Shaping a minibinder to the helical face of a histone-like protein

The surface this binder covers is mostly helical, with a stretch of nonpolar side chains bordered by charged residues, loops and a short strand. It belongs to a viral histone-like protein from Mycoplasmatota, and the binder is a helical miniprotein of 65 residues. Every structure and outcome here reflects a computer model's view of the interface, with nothing measured in a lab.

The target sequence is: MLTKSEICKIIAECTGVSPKLVKACFQVYSDLVKKEIKSQGQVRLPELGTFRVTIGRERISVNPITGAQTRIPPKPKVKFRAAKPLKEVTATIKWKYVSEDDELLQPKRKATGFFKNR

The starting binder sequence is: SPSPRDLGVVLMFAIQLGERTGISFLEILREKGFLSEEDFEELKRVLRKGEKEARRYAEELLRMS

Predicted complex (target, then binder):
Amino acid sequence: MLTKSEICKIIAECTGVSPKLVKACFQVYSDLVKKEIKSQGQVRLPELGTFRVTIGRERISVNPITGAQTRIPPKPKVKFRAAKPLKEVTATIKWKYVSEDDELLQPKRKATGFFKNR
Amino acid sequence: SPSPRDLGVVLMFAIQLGERTGISFLEILREKGFLSEEDFEELKRVLRKGEKEARRYAEELLRMS
């Protein structure tokens, strides 16, 4: 997975632009995205999608022994909805379906090989 | 002062933010000394023409260098 430093280096190398300017652009861009989420509850990034703050419902936790109830207040969460151009990138990906549990990809001593075990 | 490539990269970042937030991005870069007032006004003008025109302009800047 690419780090911030690696991304900035790639951009600088591909464009011939100074690394200092690229880092400044990346930092200011990131700060503005965060600022918009905090102040407006959402930010739309053309080509990529929309980050939106949502607040879930209050939950009730019940003690299974005593029956006592505790109200758990909702916490804000950041959700992302991909824009069409970004979704279209995935349409060209060729890959096998992989389990949500990456341990299924680790080698095991079996005659027939690999089993799904979620 | 920034080269055409520098301005092209700056504009591509601004496009990704949309017009309103992109203009704020350009203003902050000017305040940080990365853009002259003249460059800031030109990129702002281009960004206000819409994403398609701004992208065309940025791509041309990147090719000039």

At the outset, the binder's first helix lies across target T15, V17, L21, C25 and Y29. Its second helix covers target V28 and L32 and makes a salt bridge from R20 to target E36. All substitutions are in the binder, and each trial is built on and compared with the running best, initially the starting design.

With L17→V, is binding to the target tightened or loosened? Loosened, by the look of the prediction. Binder L17 sits in the loop after the first helix and rests against target Y29. With valine, the model cannot place the binder reliably. Valine is shorter and branches nearer the backbone, so it may fall short of the tyrosine ring. Leucine stays.

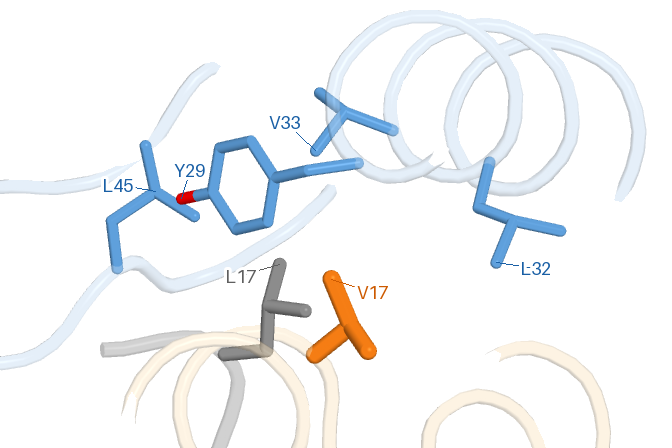
L17→V beside target Y29, L32, V33 and L45, with the old side chain in gray, the new one in orange and the target residues in blue. These views use one predicted model apiece and draw its polar contacts as dashes; only those that persist from model to model count as bonds in the text.

True or false: D6→L + F25→V would cost the binder some of its binding. True, and the predicted loss is large. Binder D6, in the first helix, touches target L21, while binder F25, in the second, lies against target C25, V28, Y29 and L32. The variant has no dependable bound arrangement. Valine may leave much of the ring's space empty, but the effects of the two substitutions cannot be separated. Neither is kept.

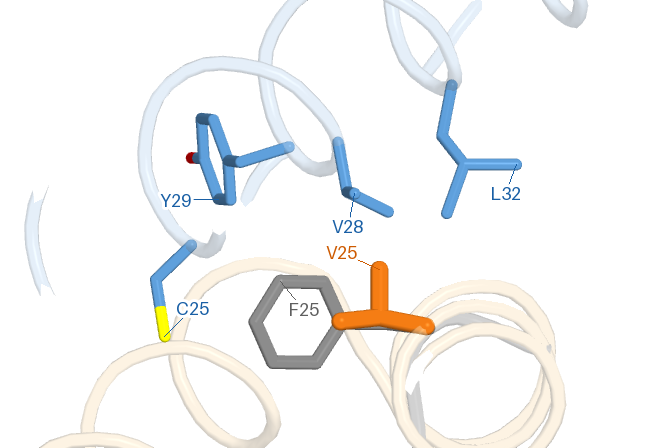
F25→V among target C25, V28, Y29 and L32, with the variant laid onto the earlier design's pose.

Does L17→A + F25→I strengthen how the binder holds onto the target? No, predicted binding gets much weaker. Both original side chains touch target Y29, and both replacements are smaller. The model no longer settles on a complex, perhaps because too little is left to cover that tyrosine and its neighbors. Either substitution could be responsible, and both are dropped.

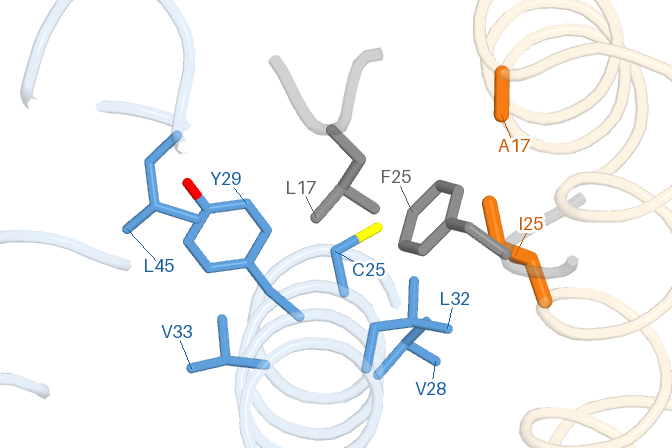
L17→A + F25→I with target C25, V28, Y29, L32, V33 and L45.

Is there any binding benefit from T21→W? None, it is a predicted liability. Binder T21, in the second helix, sits against target L32. Tryptophan offers more nonpolar surface, but its broad, rigid ring may be hard to fit here. The variant's placement is too uncertain to confirm that, and threonine remains.

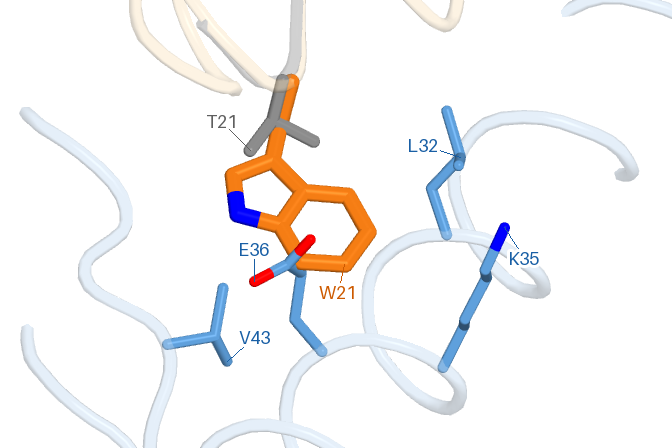
T21→W near target L32, K35, E36 and V43, with the variant laid onto the earlier design's pose.

Is the Q16→H variant worth synthesizing if the goal is tighter binding? Probably not, as predicted binding looks about the same. At the end of the first helix, histidine trades glutamine's contact with target Y29 for contacts with target P46 and E47. Elsewhere, binder D6 gains a hydrogen bond to the backbone of target S18, binder L29 meets target C25, and binder K32 forms a salt bridge with target D31, while binder F13 loses touch with target C25. The rearrangement brings no clear advantage and is not carried forward.

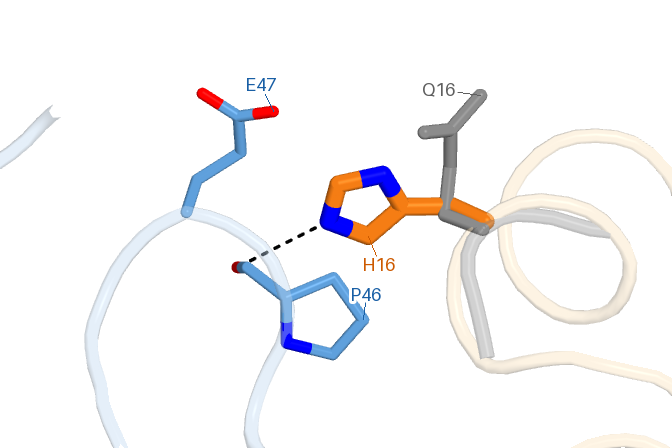
Q16→H beside target P46 and E47, with the old binder laid onto the new pose.

With F25→H, is binding tightened or loosened? Tightened, and by a wide margin in the prediction. Histidine keeps phenylalanine's contacts with target C25, V28, Y29 and L32, and adds hydrogen bonds to the backbone of target C25 and Y29. The likely advantage is a flat ring that still fills the site while its nitrogens offer polar partners that phenylalanine lacks. This variant becomes the running best.

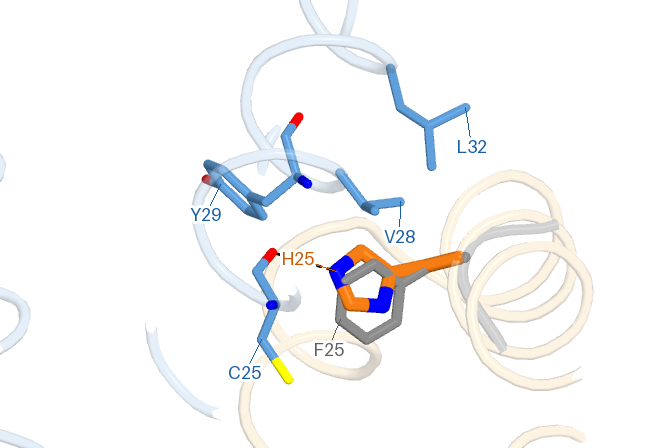
F25→H among target C25, V28, Y29 and L32.

True or false: T21→R would cost the binder some of its hold. True, much of the predicted binding is lost. Threonine touches target L32, whereas the arginine variant cannot be docked with any certainty. A long, positive side chain may be awkward beside that leucine and the nearby target K35, though no reliable contacts show this. The running best stands.

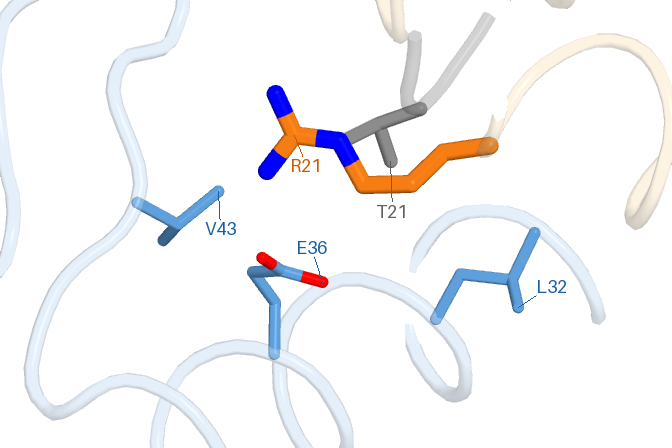
T21→R near target L32, E36 and V43.

Does F13→S strengthen the binder's grip? No, computed binding gets far weaker. In the running best, binder F13 reaches from the first helix to target C25, F26 and Y29. Serine leaves the model without a convincing complex, probably because a small hydroxyl group cannot replace a ring on this aromatic patch. Phenylalanine is retained.

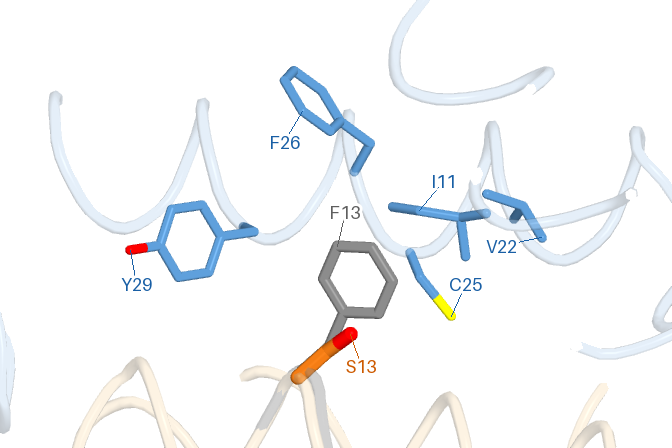
F13→S with target I11, V22, C25, F26 and Y29, the variant laid onto the earlier design's pose.

Does any binding benefit come from S24→V? None, it is predicted to be a serious liability. Binder S24, in the second helix, touches target L32, so a nonpolar replacement might seem suitable. Yet no trustworthy complex emerges, and the contacts do not explain why. Valine's branching close to the backbone may crowd the site or strain the helix. Serine stays.

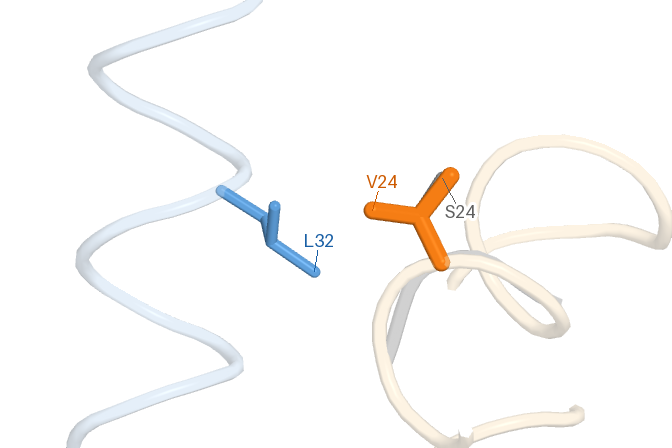
S24→V beside target L32.

Is R5→M worth making in pursuit of tighter binding? No, it is expected to bind worse. Binder R5, in the first helix, hydrogen bonds to the backbone of target T15. Methionine lies against target T15 and V17 but cannot donate that bond. The nonpolar contact apparently fails to repay the loss, so arginine is kept.

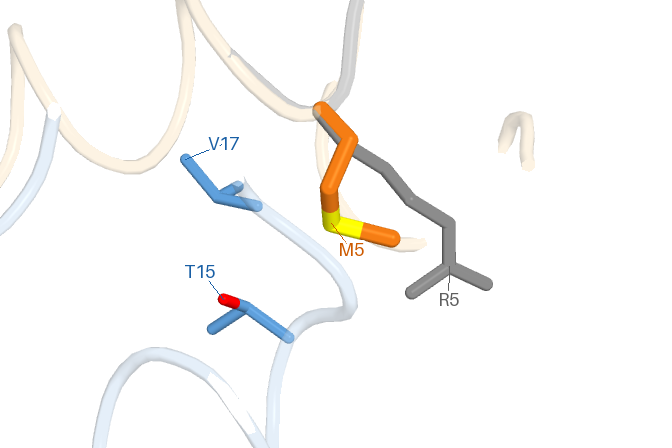
R5→M beside target T15 and V17.

With H25→Y, does binding tighten or loosen? It loosens sharply, according to the model. Binder H25 combines contact with target C25, V28, Y29 and L32 with hydrogen bonds to the target backbone, and the tyrosine variant finds no secure position. Tyrosine can also form hydrogen bonds, but its hydroxyl projects beyond the reach of histidine or phenylalanine, possibly too far for this site. Histidine remains.

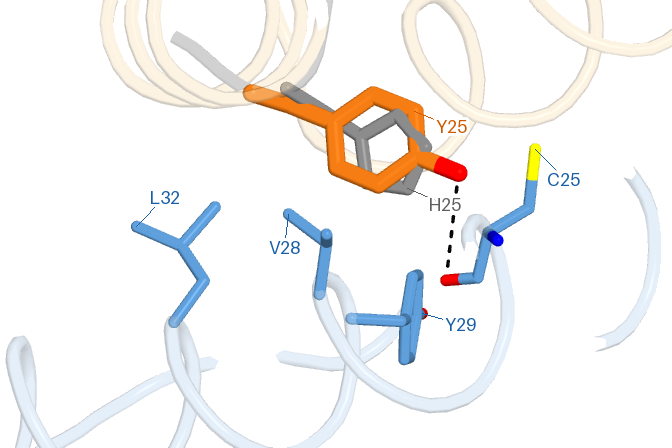
H25→Y among target C25, V28, Y29 and L32.

True or false: L17→I + H25→Y would give up some binding. True, the computed loss is large. Both positions touch target Y29 in the running best, and with the pair replaced the binding geometry is unresolved. Tyrosine alone already does comparable damage, so this trial says little about isoleucine. Neither is adopted.

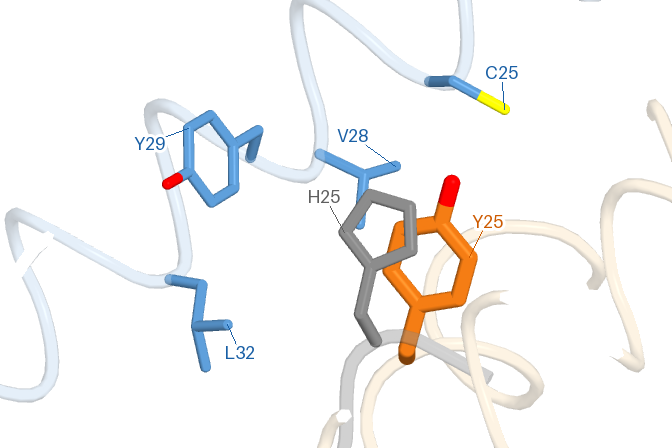
H25→Y, from the paired substitution, with target C25, V28, Y29 and L32.

Does E51→R strengthen the hold on the target? Yes, it strengthens predicted binding. Binder E51, in the fourth helix, puts a negative charge close to target E47. Arginine turns that into a salt bridge and also leans on target P46, while binder L62 gains a contact with target T15. Relief of the charge repulsion is a plausible reason for the gain. R51 joins H25 in the running best.

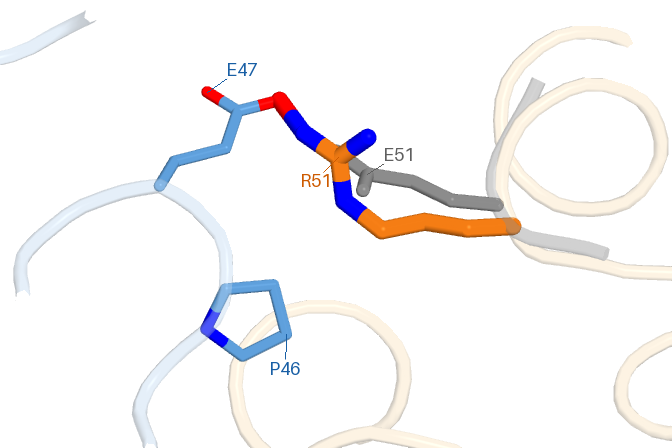
E51→R beside target P46 and E47.

Is there any binding benefit from S24→E? No benefit and no harm, as modelled. Glutamate preserves the contact with target L32 and adds a salt bridge to target K35. Unlike valine, it is unbranched near the backbone, which may be why it is tolerated. A surface salt bridge often does little more than repay the cost of displacing water. The running best keeps serine.

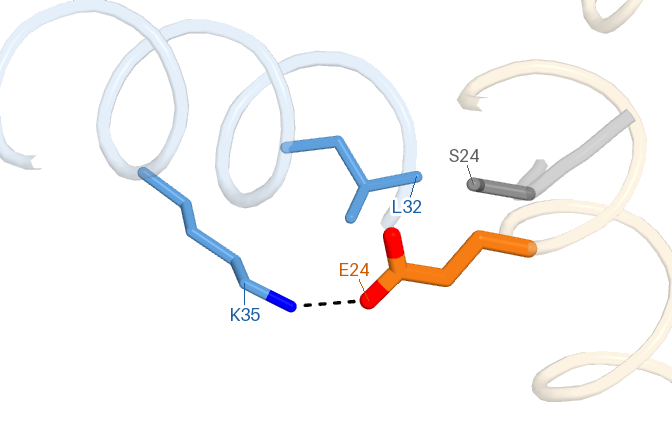
S24→E beside target L32 and K35.

Is the I28→W variant worth synthesizing for a tighter grip? No, it is predicted to bind far worse. Binder I28, in the second helix, fits against target V28 and L32. With tryptophan the model is unsure where the binder sits, which suggests that the ring is too bulky for the gap between the helices. Isoleucine stays.

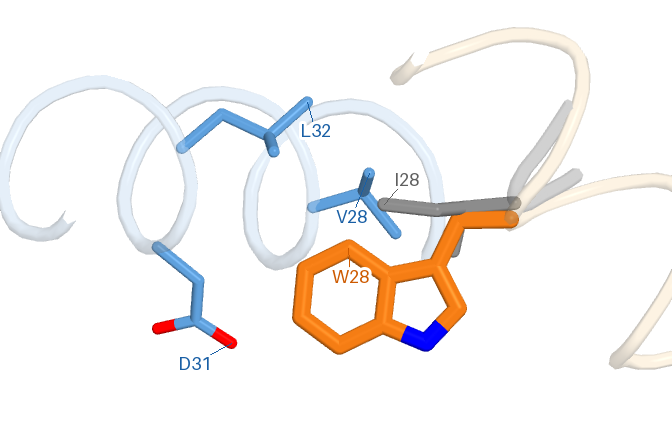
I28→W near target V28, D31 and L32.

With T21→R, now in a binder carrying R51, is binding tightened or loosened? Greatly loosened, going by the prediction. Arginine gives up threonine's contact with target L32, reaches target V43 and forms a salt bridge with target E36. Meanwhile, binder H25 loses its hydrogen bond to the backbone of target Y29, and binder L29 parts from target C25. The new bridge may come at the expense of the central fit, and the variant is set aside.

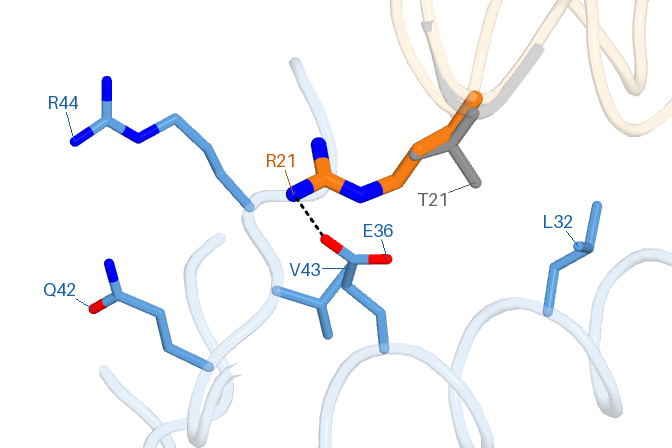
T21→R with target L32, E36, Q42, V43 and R44.

True or false: L17→I + H25→I would weaken binding. True, and heavily so in the model, which yields no credible complex. Isoleucine at binder position 25 has neither histidine's flat ring nor its ability to hydrogen bond to the backbone of target C25 and Y29. The loop substitution may also disturb the contact with target Y29, so the blame cannot be divided. Both are discarded.

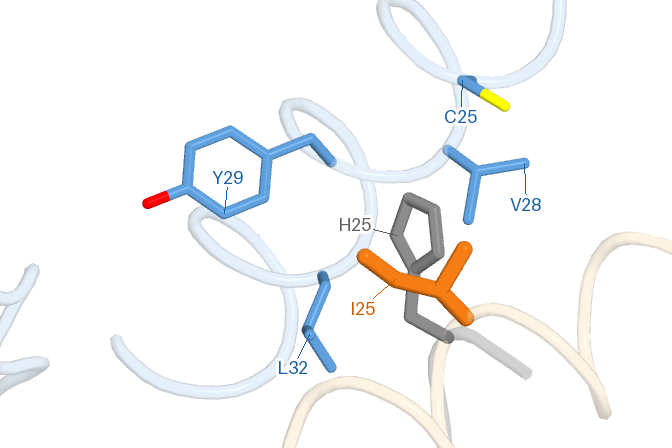
H25→I among target C25, V28, Y29 and L32.

Does T21→R + S24→E strengthen how the binder holds on? Yes, predicted binding is stronger. Binder R21 leaves target L32, lies along target K35 and E36, forms a salt bridge with the latter and hydrogen bonds to target S39. Binder E24 keeps serine's contact with target L32 and pairs with target K35. Binder L17 also gains contacts with target V33 and L32, although binder I28, L29 and K32 lose theirs with target L32, C25 and V28, respectively.

Since arginine alone is very damaging in these predictions and glutamate alone is neutral, the gain belongs to the pair. One reading is that glutamate offsets the repulsion between the arginine and target K35. Both substitutions enter the running best.

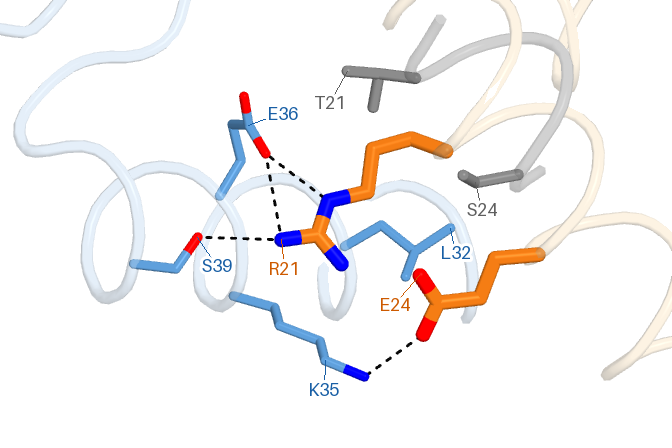
T21→R + S24→E with target L32, K35, E36 and S39.

The best design overall therefore carries T21→R + S24→E + F25→H + E51→R. It is predicted to bind far better than the starting design, and the model is confident of its interface.

Its sequence is: SPSPRDLGVVLMFAIQLGERRGIEHLEILREKGFLSEEDFEELKRVLRKGRKEARRYAEELLRMS

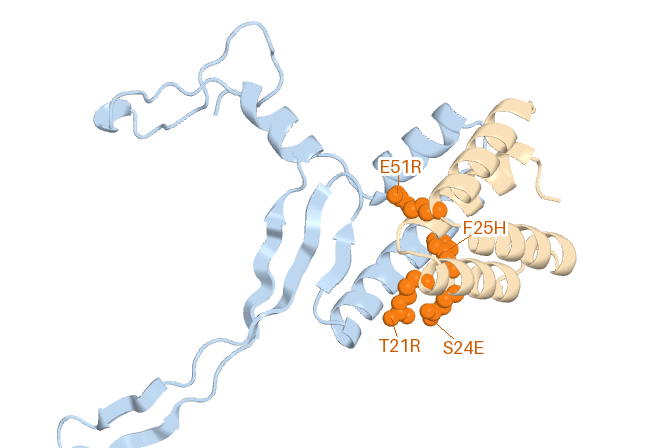
The whole final complex, with the target in pale blue, the binder in pale orange and the side chains that differ from the start as orange spheres.

Against this target, the predictions favor a closely fitted center over target C25, F26, V28, Y29 and L32. The binder supplies it with an aromatic ring at position 13, leucine at 17, a moderately sized aliphatic side chain at 28 and histidine at 25. That histidine brings the largest predicted gain, and in the final model it retains its packing and its hydrogen bond to the backbone of target C25. Binder V9, V10 and F34 extend the nonpolar cover toward target V17, L21 and A24, though no trial tests them.

Around that center, the predictions favor well-matched polar groups. Binder R5 bonds to the backbone of target T15, and binder R21 and E24 work together against target K35, E36 and S39. Arginine is also preferred at binder position 51. It keeps only its contact with target P46 in the final model, so removing the negative charge near target E47 may matter more than forming a salt bridge.

The predictions disfavor shrinking binder F13 or L17, replacing R5 with methionine, or putting tryptophan at 21 or 28, valine at 24 or tyrosine at 25. They also disfavor arginine at 21 unless glutamate at 24 accompanies it.